Redesigning a nanobody against a PepSY domain-containing protein

The target, a PepSY domain-containing protein from the Rhizobium/Agrobacterium group: MFKTALAGALTLAALSSLALSSPALADDDNAACTKEPKAKWMTTEAISAKAVAAGYKDVKKVKVEGTCYEVYAKTAKNERAEVVMNPMTGDVVKVETSE

The starting nanobody (VHH): QVQLVESGGGLVQAGGSLRLSCAASGSIFDNNRMGWYRQAPGKERELVAAISRGLSTEYADSVKGRFTISRDNAKNTVYLQMNSLKPEDTAVYYCNFTQTYYSGGTLITDFYWGKGTPVTVSS

Structure prediction before any mutation:
């Protein structure tokens, strides 16, 4: 009579969780430009100066759009531009132009 | 809409004085700021002086002690008294009016610029 030994390999998968990587959550929540609160943002005058330094001109309006500033200006070719900028760094994130 | 009317400027010898004025009219909101920027040939436009409706002031370091900004809130008019003028003050001076408001839950700042007032300071 053969006794079958059930070798149950209990692999304790230590779920060492590498669950540290949830940058996607940060992106989804508020990541278009910054996670910093609006109280820390540069002023609309300062962001308009950053837009001019980036080569845009004739700034007419700055809007808060989510976590970004949206700067309404013109390109060097006099095209209307909506310049999406990081309110903490002044980096240009996205530009949409029209005539 | 806001319209700006600039006056003053011209040619003056070094050490002299000029007074610039800028009157704003139209749809003016309480949270506004007026001032001047200047642009010399081959240079970027720079802030010279600004003043809030609450009379808080800001000056470029290069003009402190020589220029004085003031405003008349009843007339929505800003004044720049420029004393002890130097050749380096030669530029086109642009009146600037900004106002900040909410529309549709969004914070907006509108920027208005004057046509510019030439100032020349000869040696």

The site combines a target strand, K60 to V64, with the adjoining V59, the nearby strand residue Y72 and the helix residues T44, E45 and S48. The binder's CDR3 loop lies along the strand, with L107, T109 and F111 making backbone-to-backbone hydrogen bonds to target V64, V62 and K60, respectively. Numbering is sequential along each chain and follows no antibody scheme.

Nothing here has been assayed: all structures and effects on binding are a model's predictions. Each variant is built on and compared with the incumbent, the best design so far.

The first variant is T109G/D110I. Besides its backbone pairing, binder T109 rests against target T44 and hydrogen-bonds to it, while D110 forms a salt bridge with target K61. The variant is predicted to bind far worse, and the model cannot place it reliably. Glycine may loosen the paired strand, and isoleucine cannot keep the salt bridge, but the two effects are not separated.

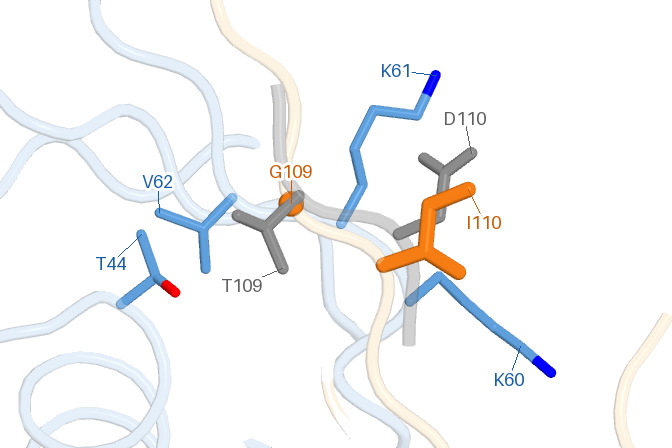
T109G/D110I, with old side chains in gray, new ones in orange and target T44, K60, K61 and V62 in blue. The close-ups each come from a single predicted structure, whose polar contacts are dashed; the text follows the consensus of the predictions, so the two can differ.

R33I/T98R changes two binder residues near target E45: R33 in CDR1 grazes it, and T98 in CDR3 hydrogen-bonds to it. This variant ranks far lower. No dependable pose emerges, so the cause is uncertain. Arginine complements glutamate in charge, but it may be too long for the space threonine occupies.

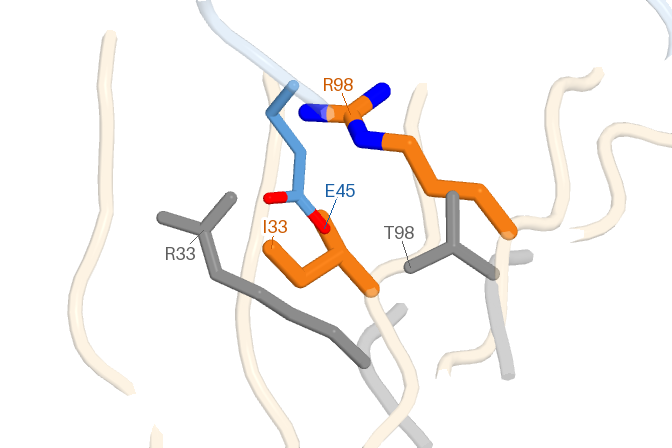
R33I/T98R beside target E45.

In Y101V/F111Y, binder Y101 only brushes target K61, whereas F111 nestles between helix and strand against target T44, E45, S48 and V59 through V62. Predicted binding is far worse, with no trustworthy placement. The broad contacts of F111 make it the likelier source, though this pair alone cannot show that.

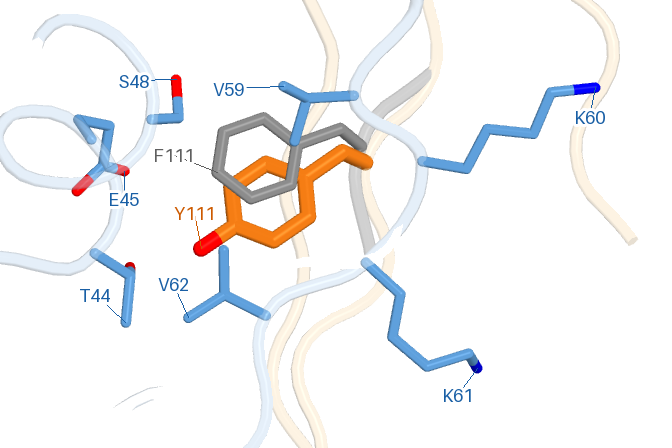
F111Y, overlaid on the earlier design's pose, among target T44, E45, S48 and V59 to V62.

F111Y alone adds just a hydroxyl to that ring between the target's helix and strand. It too ranks far lower and cannot be placed with confidence, so Y101V is not needed for such a drop. The pocket probably lacks room or a hydrogen-bond partner for the hydroxyl.

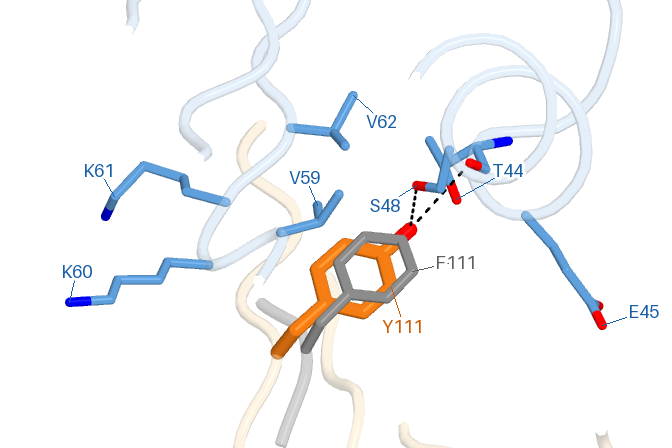
F111Y with target T44, E45, S48 and V59 to V62.

F111R replaces the same ring, whose neighbors include target E45, K60 and K61, with a flexible, positively charged side chain. The variant is predicted to bind far worse. Its pose is unresolved, but any attraction to E45 seems a poor exchange for the nonpolar packing of phenylalanine.

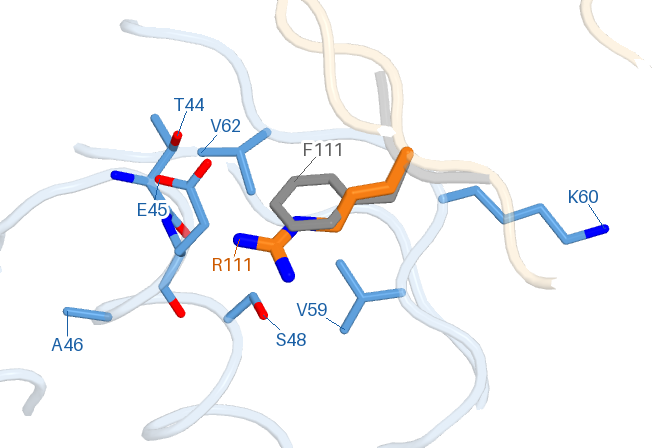
F111R, overlaid on the earlier design's pose, near target T44, E45, A46, S48, V59, K60 and V62.

I108R changes the binder residue that lies against target K61 and K63. It ranks far below the incumbent and yields no reliable complex. A positive charge between two lysines is plausibly repelled.

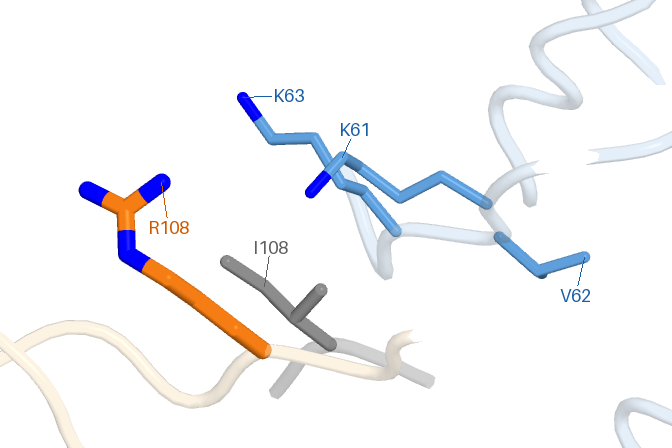
I108R, overlaid on the earlier design's pose, with target K61, V62 and K63.

I108W puts a large aromatic side chain in place of the isoleucine between target K61 and K63. It is predicted to bind far better and becomes the incumbent. The tryptophan keeps both lysine contacts and also reaches target Y72. Elsewhere, binder T106 gains a hydrogen bond to the backbone of target V64, and binder D110 loses its salt bridge with K61. The broad indole likely suits the lysines' hydrocarbon stems while spanning the distance to the tyrosine.

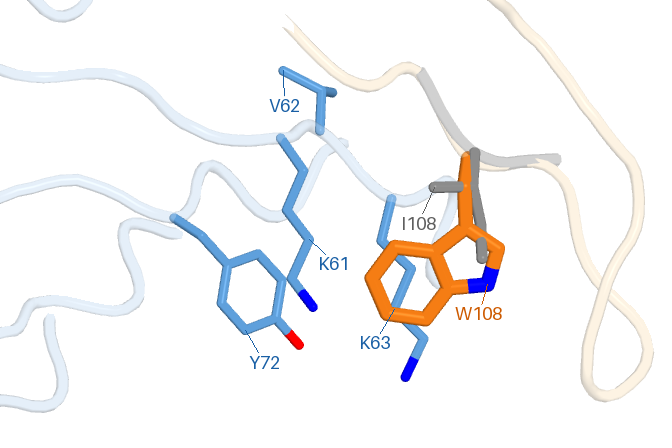
I108W with target K61, V62, K63 and Y72.

With W108 carried forward, F111D swaps the ring between the target's helix and strand for a short acid. The variant ranks far lower, and no convincing pose is found. Despite the nearby lysines, aspartate would probably leave the pocket underfilled and bring a like charge close to target E45.

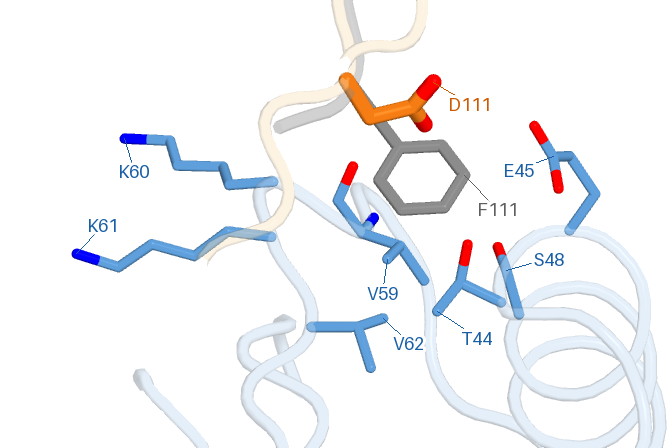
F111D, overlaid on the earlier design's pose, among target T44, E45, S48 and V59 to V62.

N31D/W108V alters binder N31, a CDR1 residue with no persistent target contact, and W108, which covers target K61, K63 and Y72. The pair is predicted to bind far worse. D31 makes no lasting contact either, while V108 touches the lysines but misses Y72. The salt bridge from binder D110 to K61 returns without rescuing the design. The smaller side chain at 108 is the likely cause, although it is not tested alone.

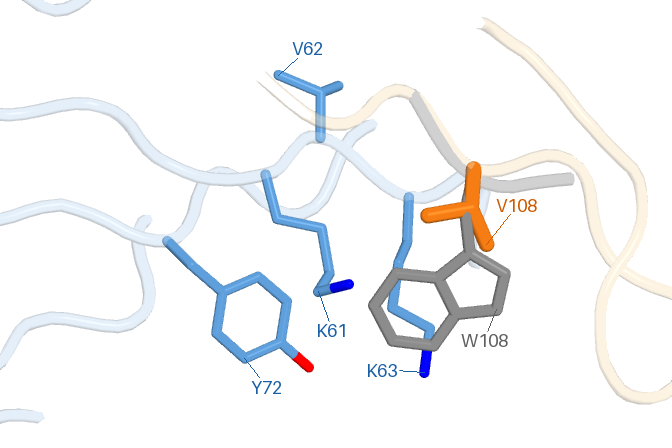
W108V with target K61, V62, K63 and Y72.

T98S removes a methyl group from the binder residue that hydrogen-bonds to target E45. It ranks higher and joins W108 in the incumbent. Serine keeps the hydrogen bond, and binder R33 now settles against E45. The smaller side chain may let this part of the binder fit more closely around the glutamate.

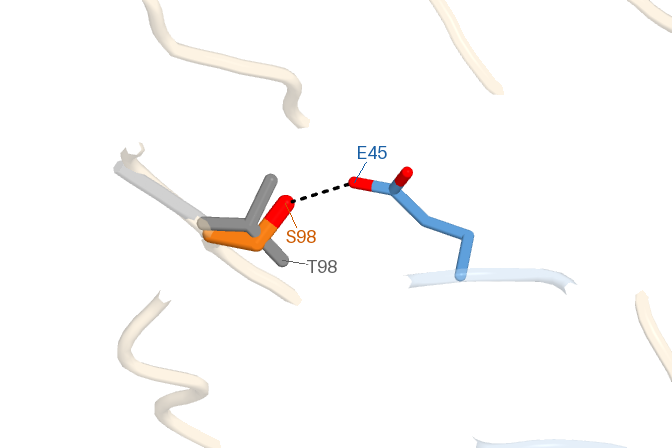
T98S beside target E45.

T100V exchanges a hydroxyl for a methyl on a binder residue that lightly touches target T44. The ranking is essentially unchanged, and the incumbent keeps T100. Valine has no consistent target contact, and binder R33 no longer rests on E45, which suggests that neither contact counts for much by itself.

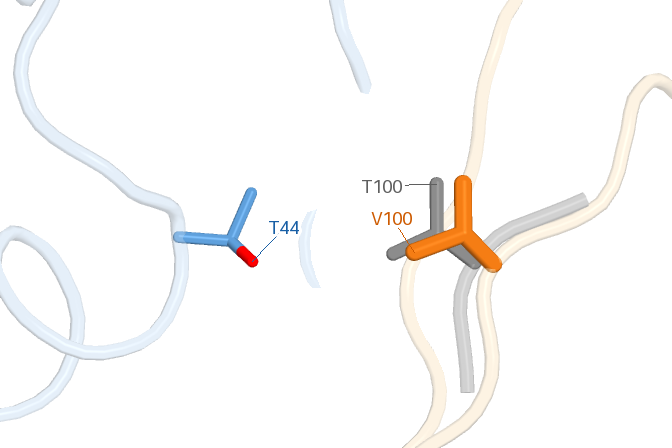
T100V beside target T44.

D110Y replaces a binder aspartate that now only skims target K60 and K61. The variant is predicted to bind worse. Tyrosine does lie against K61, so the contacts do not explain the decline. A negative charge near the lysines may help even without a steady salt bridge.

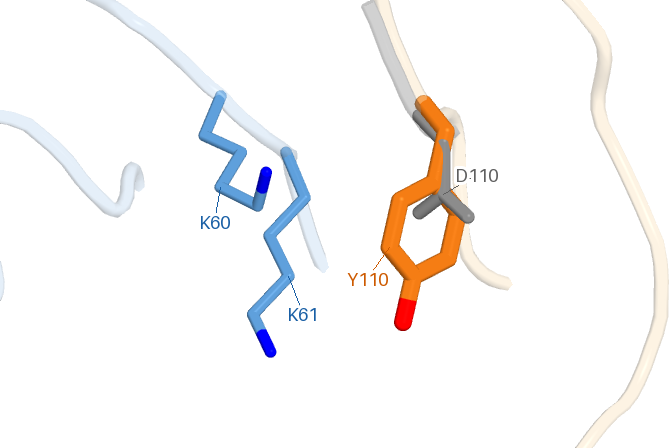
D110Y with target K60 and K61.

T106L changes the binder threonine that leans on target K63 and hydrogen-bonds to the backbone of V64. It ranks far lower. Leucine makes only glancing contact with either residue, so the position appears to favor a compact side chain with a hydroxyl over a larger nonpolar one.

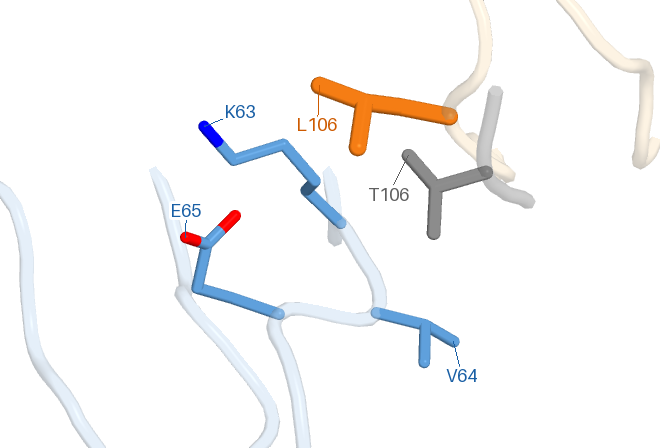
T106L with target K63, V64 and E65.

F111D recurs, now alongside S98 and W108, again removing the ring that touches both the target's helix and its strand. Predicted binding is far worse, and the complex has no settled arrangement. The gains elsewhere apparently cannot make up for losing this anchor.

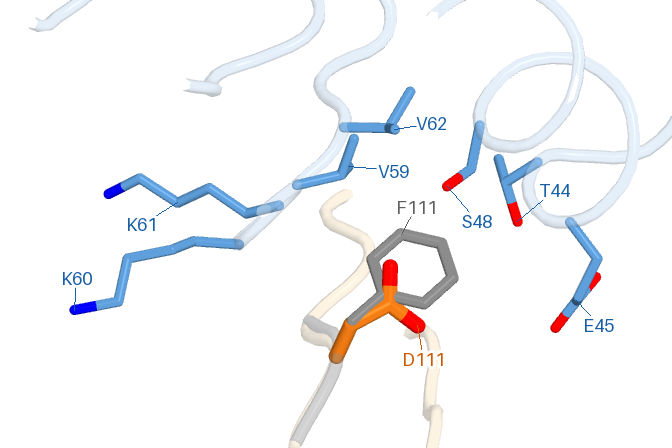
F111D, overlaid on the earlier design's pose, with target T44, E45, S48 and V59 to V62.

W108Y puts a smaller aromatic ring where tryptophan meets target K61, K63 and Y72. The variant ranks lower. Tyrosine retains the lysines but loses Y72. Binder T106 also loses its hydrogen bond to target V64, and F111 its contact with target T44, while D110 regains its salt bridge with K61. An aromatic ring alone seems insufficient, and the reach of tryptophan probably matters.

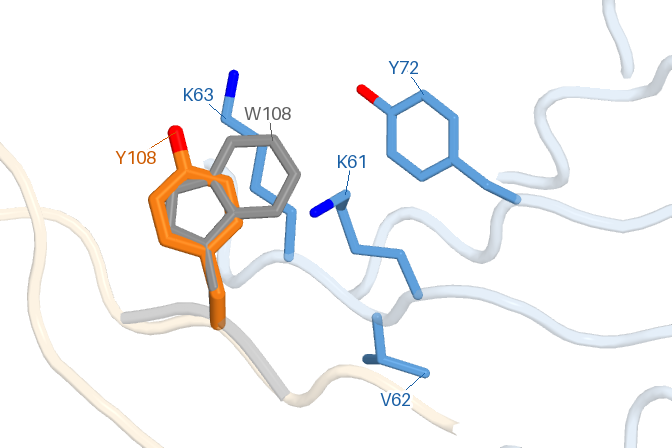
W108Y with target K61, V62, K63 and Y72.

S98R replaces the binder serine that hydrogen-bonds to target E45. It is predicted to bind far worse, with no credible pose. Arginine is the only change this time, which supports the inference that position 98 has little room, even for a complementary charge.

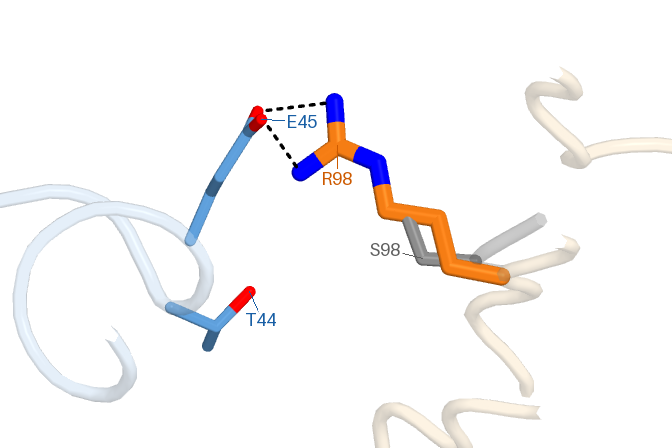
S98R with target T44 and E45.

In N96K/L107Q, binder N96 has no regular contact with the target, while L107 sits against target V64 and pairs with its backbone. The variant ranks higher, and both changes enter the incumbent. K96 forms a salt bridge with target E45, and Q107 preserves the packing and backbone bond at V64. The new charge pair is a plausible explanation, but neither change is tested alone, so the credit belongs to the pair.

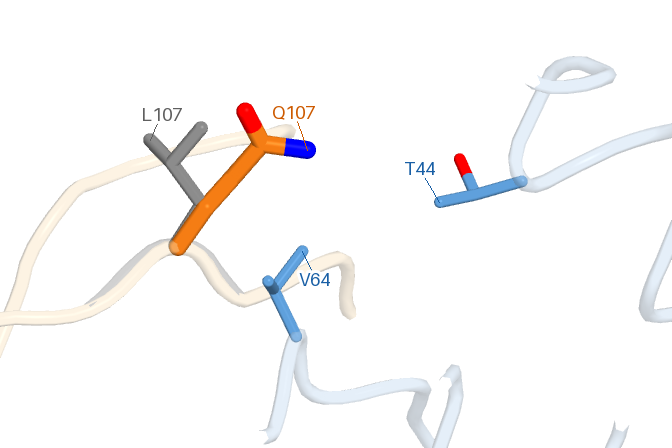
L107Q with target T44 and V64.

S98R/T106K replaces two binder hydroxyl residues with long, positive ones. S98 hydrogen-bonds to target E45, and T106 contacts target K63 and the V64 backbone. The variant ranks far lower and cannot be positioned reliably. S98R was enough for such a fall earlier. Lysine at 106 might also be repelled by K63, but its share is unknown.

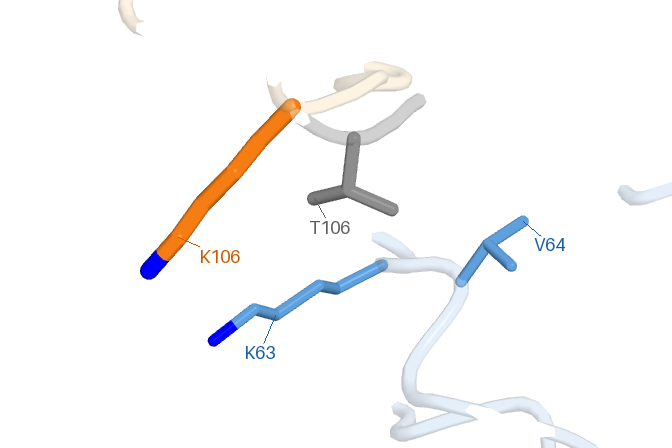
T106K, overlaid on the earlier design's pose, with target K63 and V64.

The best design overall carries N96K/T98S/L107Q/I108W. It is predicted to bind far better than the start, and its interface is modelled with confidence.

Its sequence: QVQLVESGGGLVQAGGSLRLSCAASGSIFDNNRMGWYRQAPGKERELVAAISRGLSTEYADSVKGRFTISRDNAKNTVYLQMNSLKPEDTAVYYCKFSQTYYSGGTQWTDFYWGKGTPVTVSS

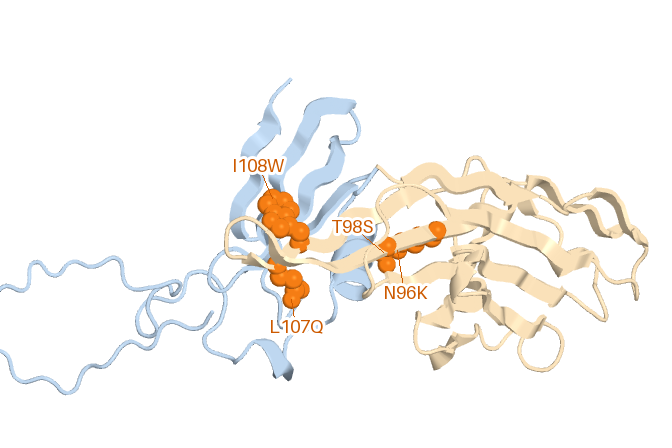
The final complex, with the target in pale blue, the binder in pale orange and the side chains that differ from the start as orange spheres.

Against this target, the predictions favor a CDR3 that pairs its backbone with the K60 to V64 strand through binder positions 107, 109 and 111, supported by two aromatic side chains. Phenylalanine at 111 fills the space beside target S48 and V59 to V62, where tyrosine, arginine and aspartate all rank far lower. Tryptophan at 108 lies across target K61 and K63 and reaches Y72, which isoleucine, valine and tyrosine do not.

Around that core, the predictions favor small hydroxyl side chains on the binder: serine at 98 for target E45, threonine at 106 for the V64 backbone and, on weaker evidence, threonine at 109 for T44. Lysine at binder position 96, reaching E45, is favored together with glutamine at 107, and aspartate is preferred to tyrosine at 110. They argue against replacing F111, shrinking W108, adding bulk at 98 or 106, or placing a positive charge between the target's lysines.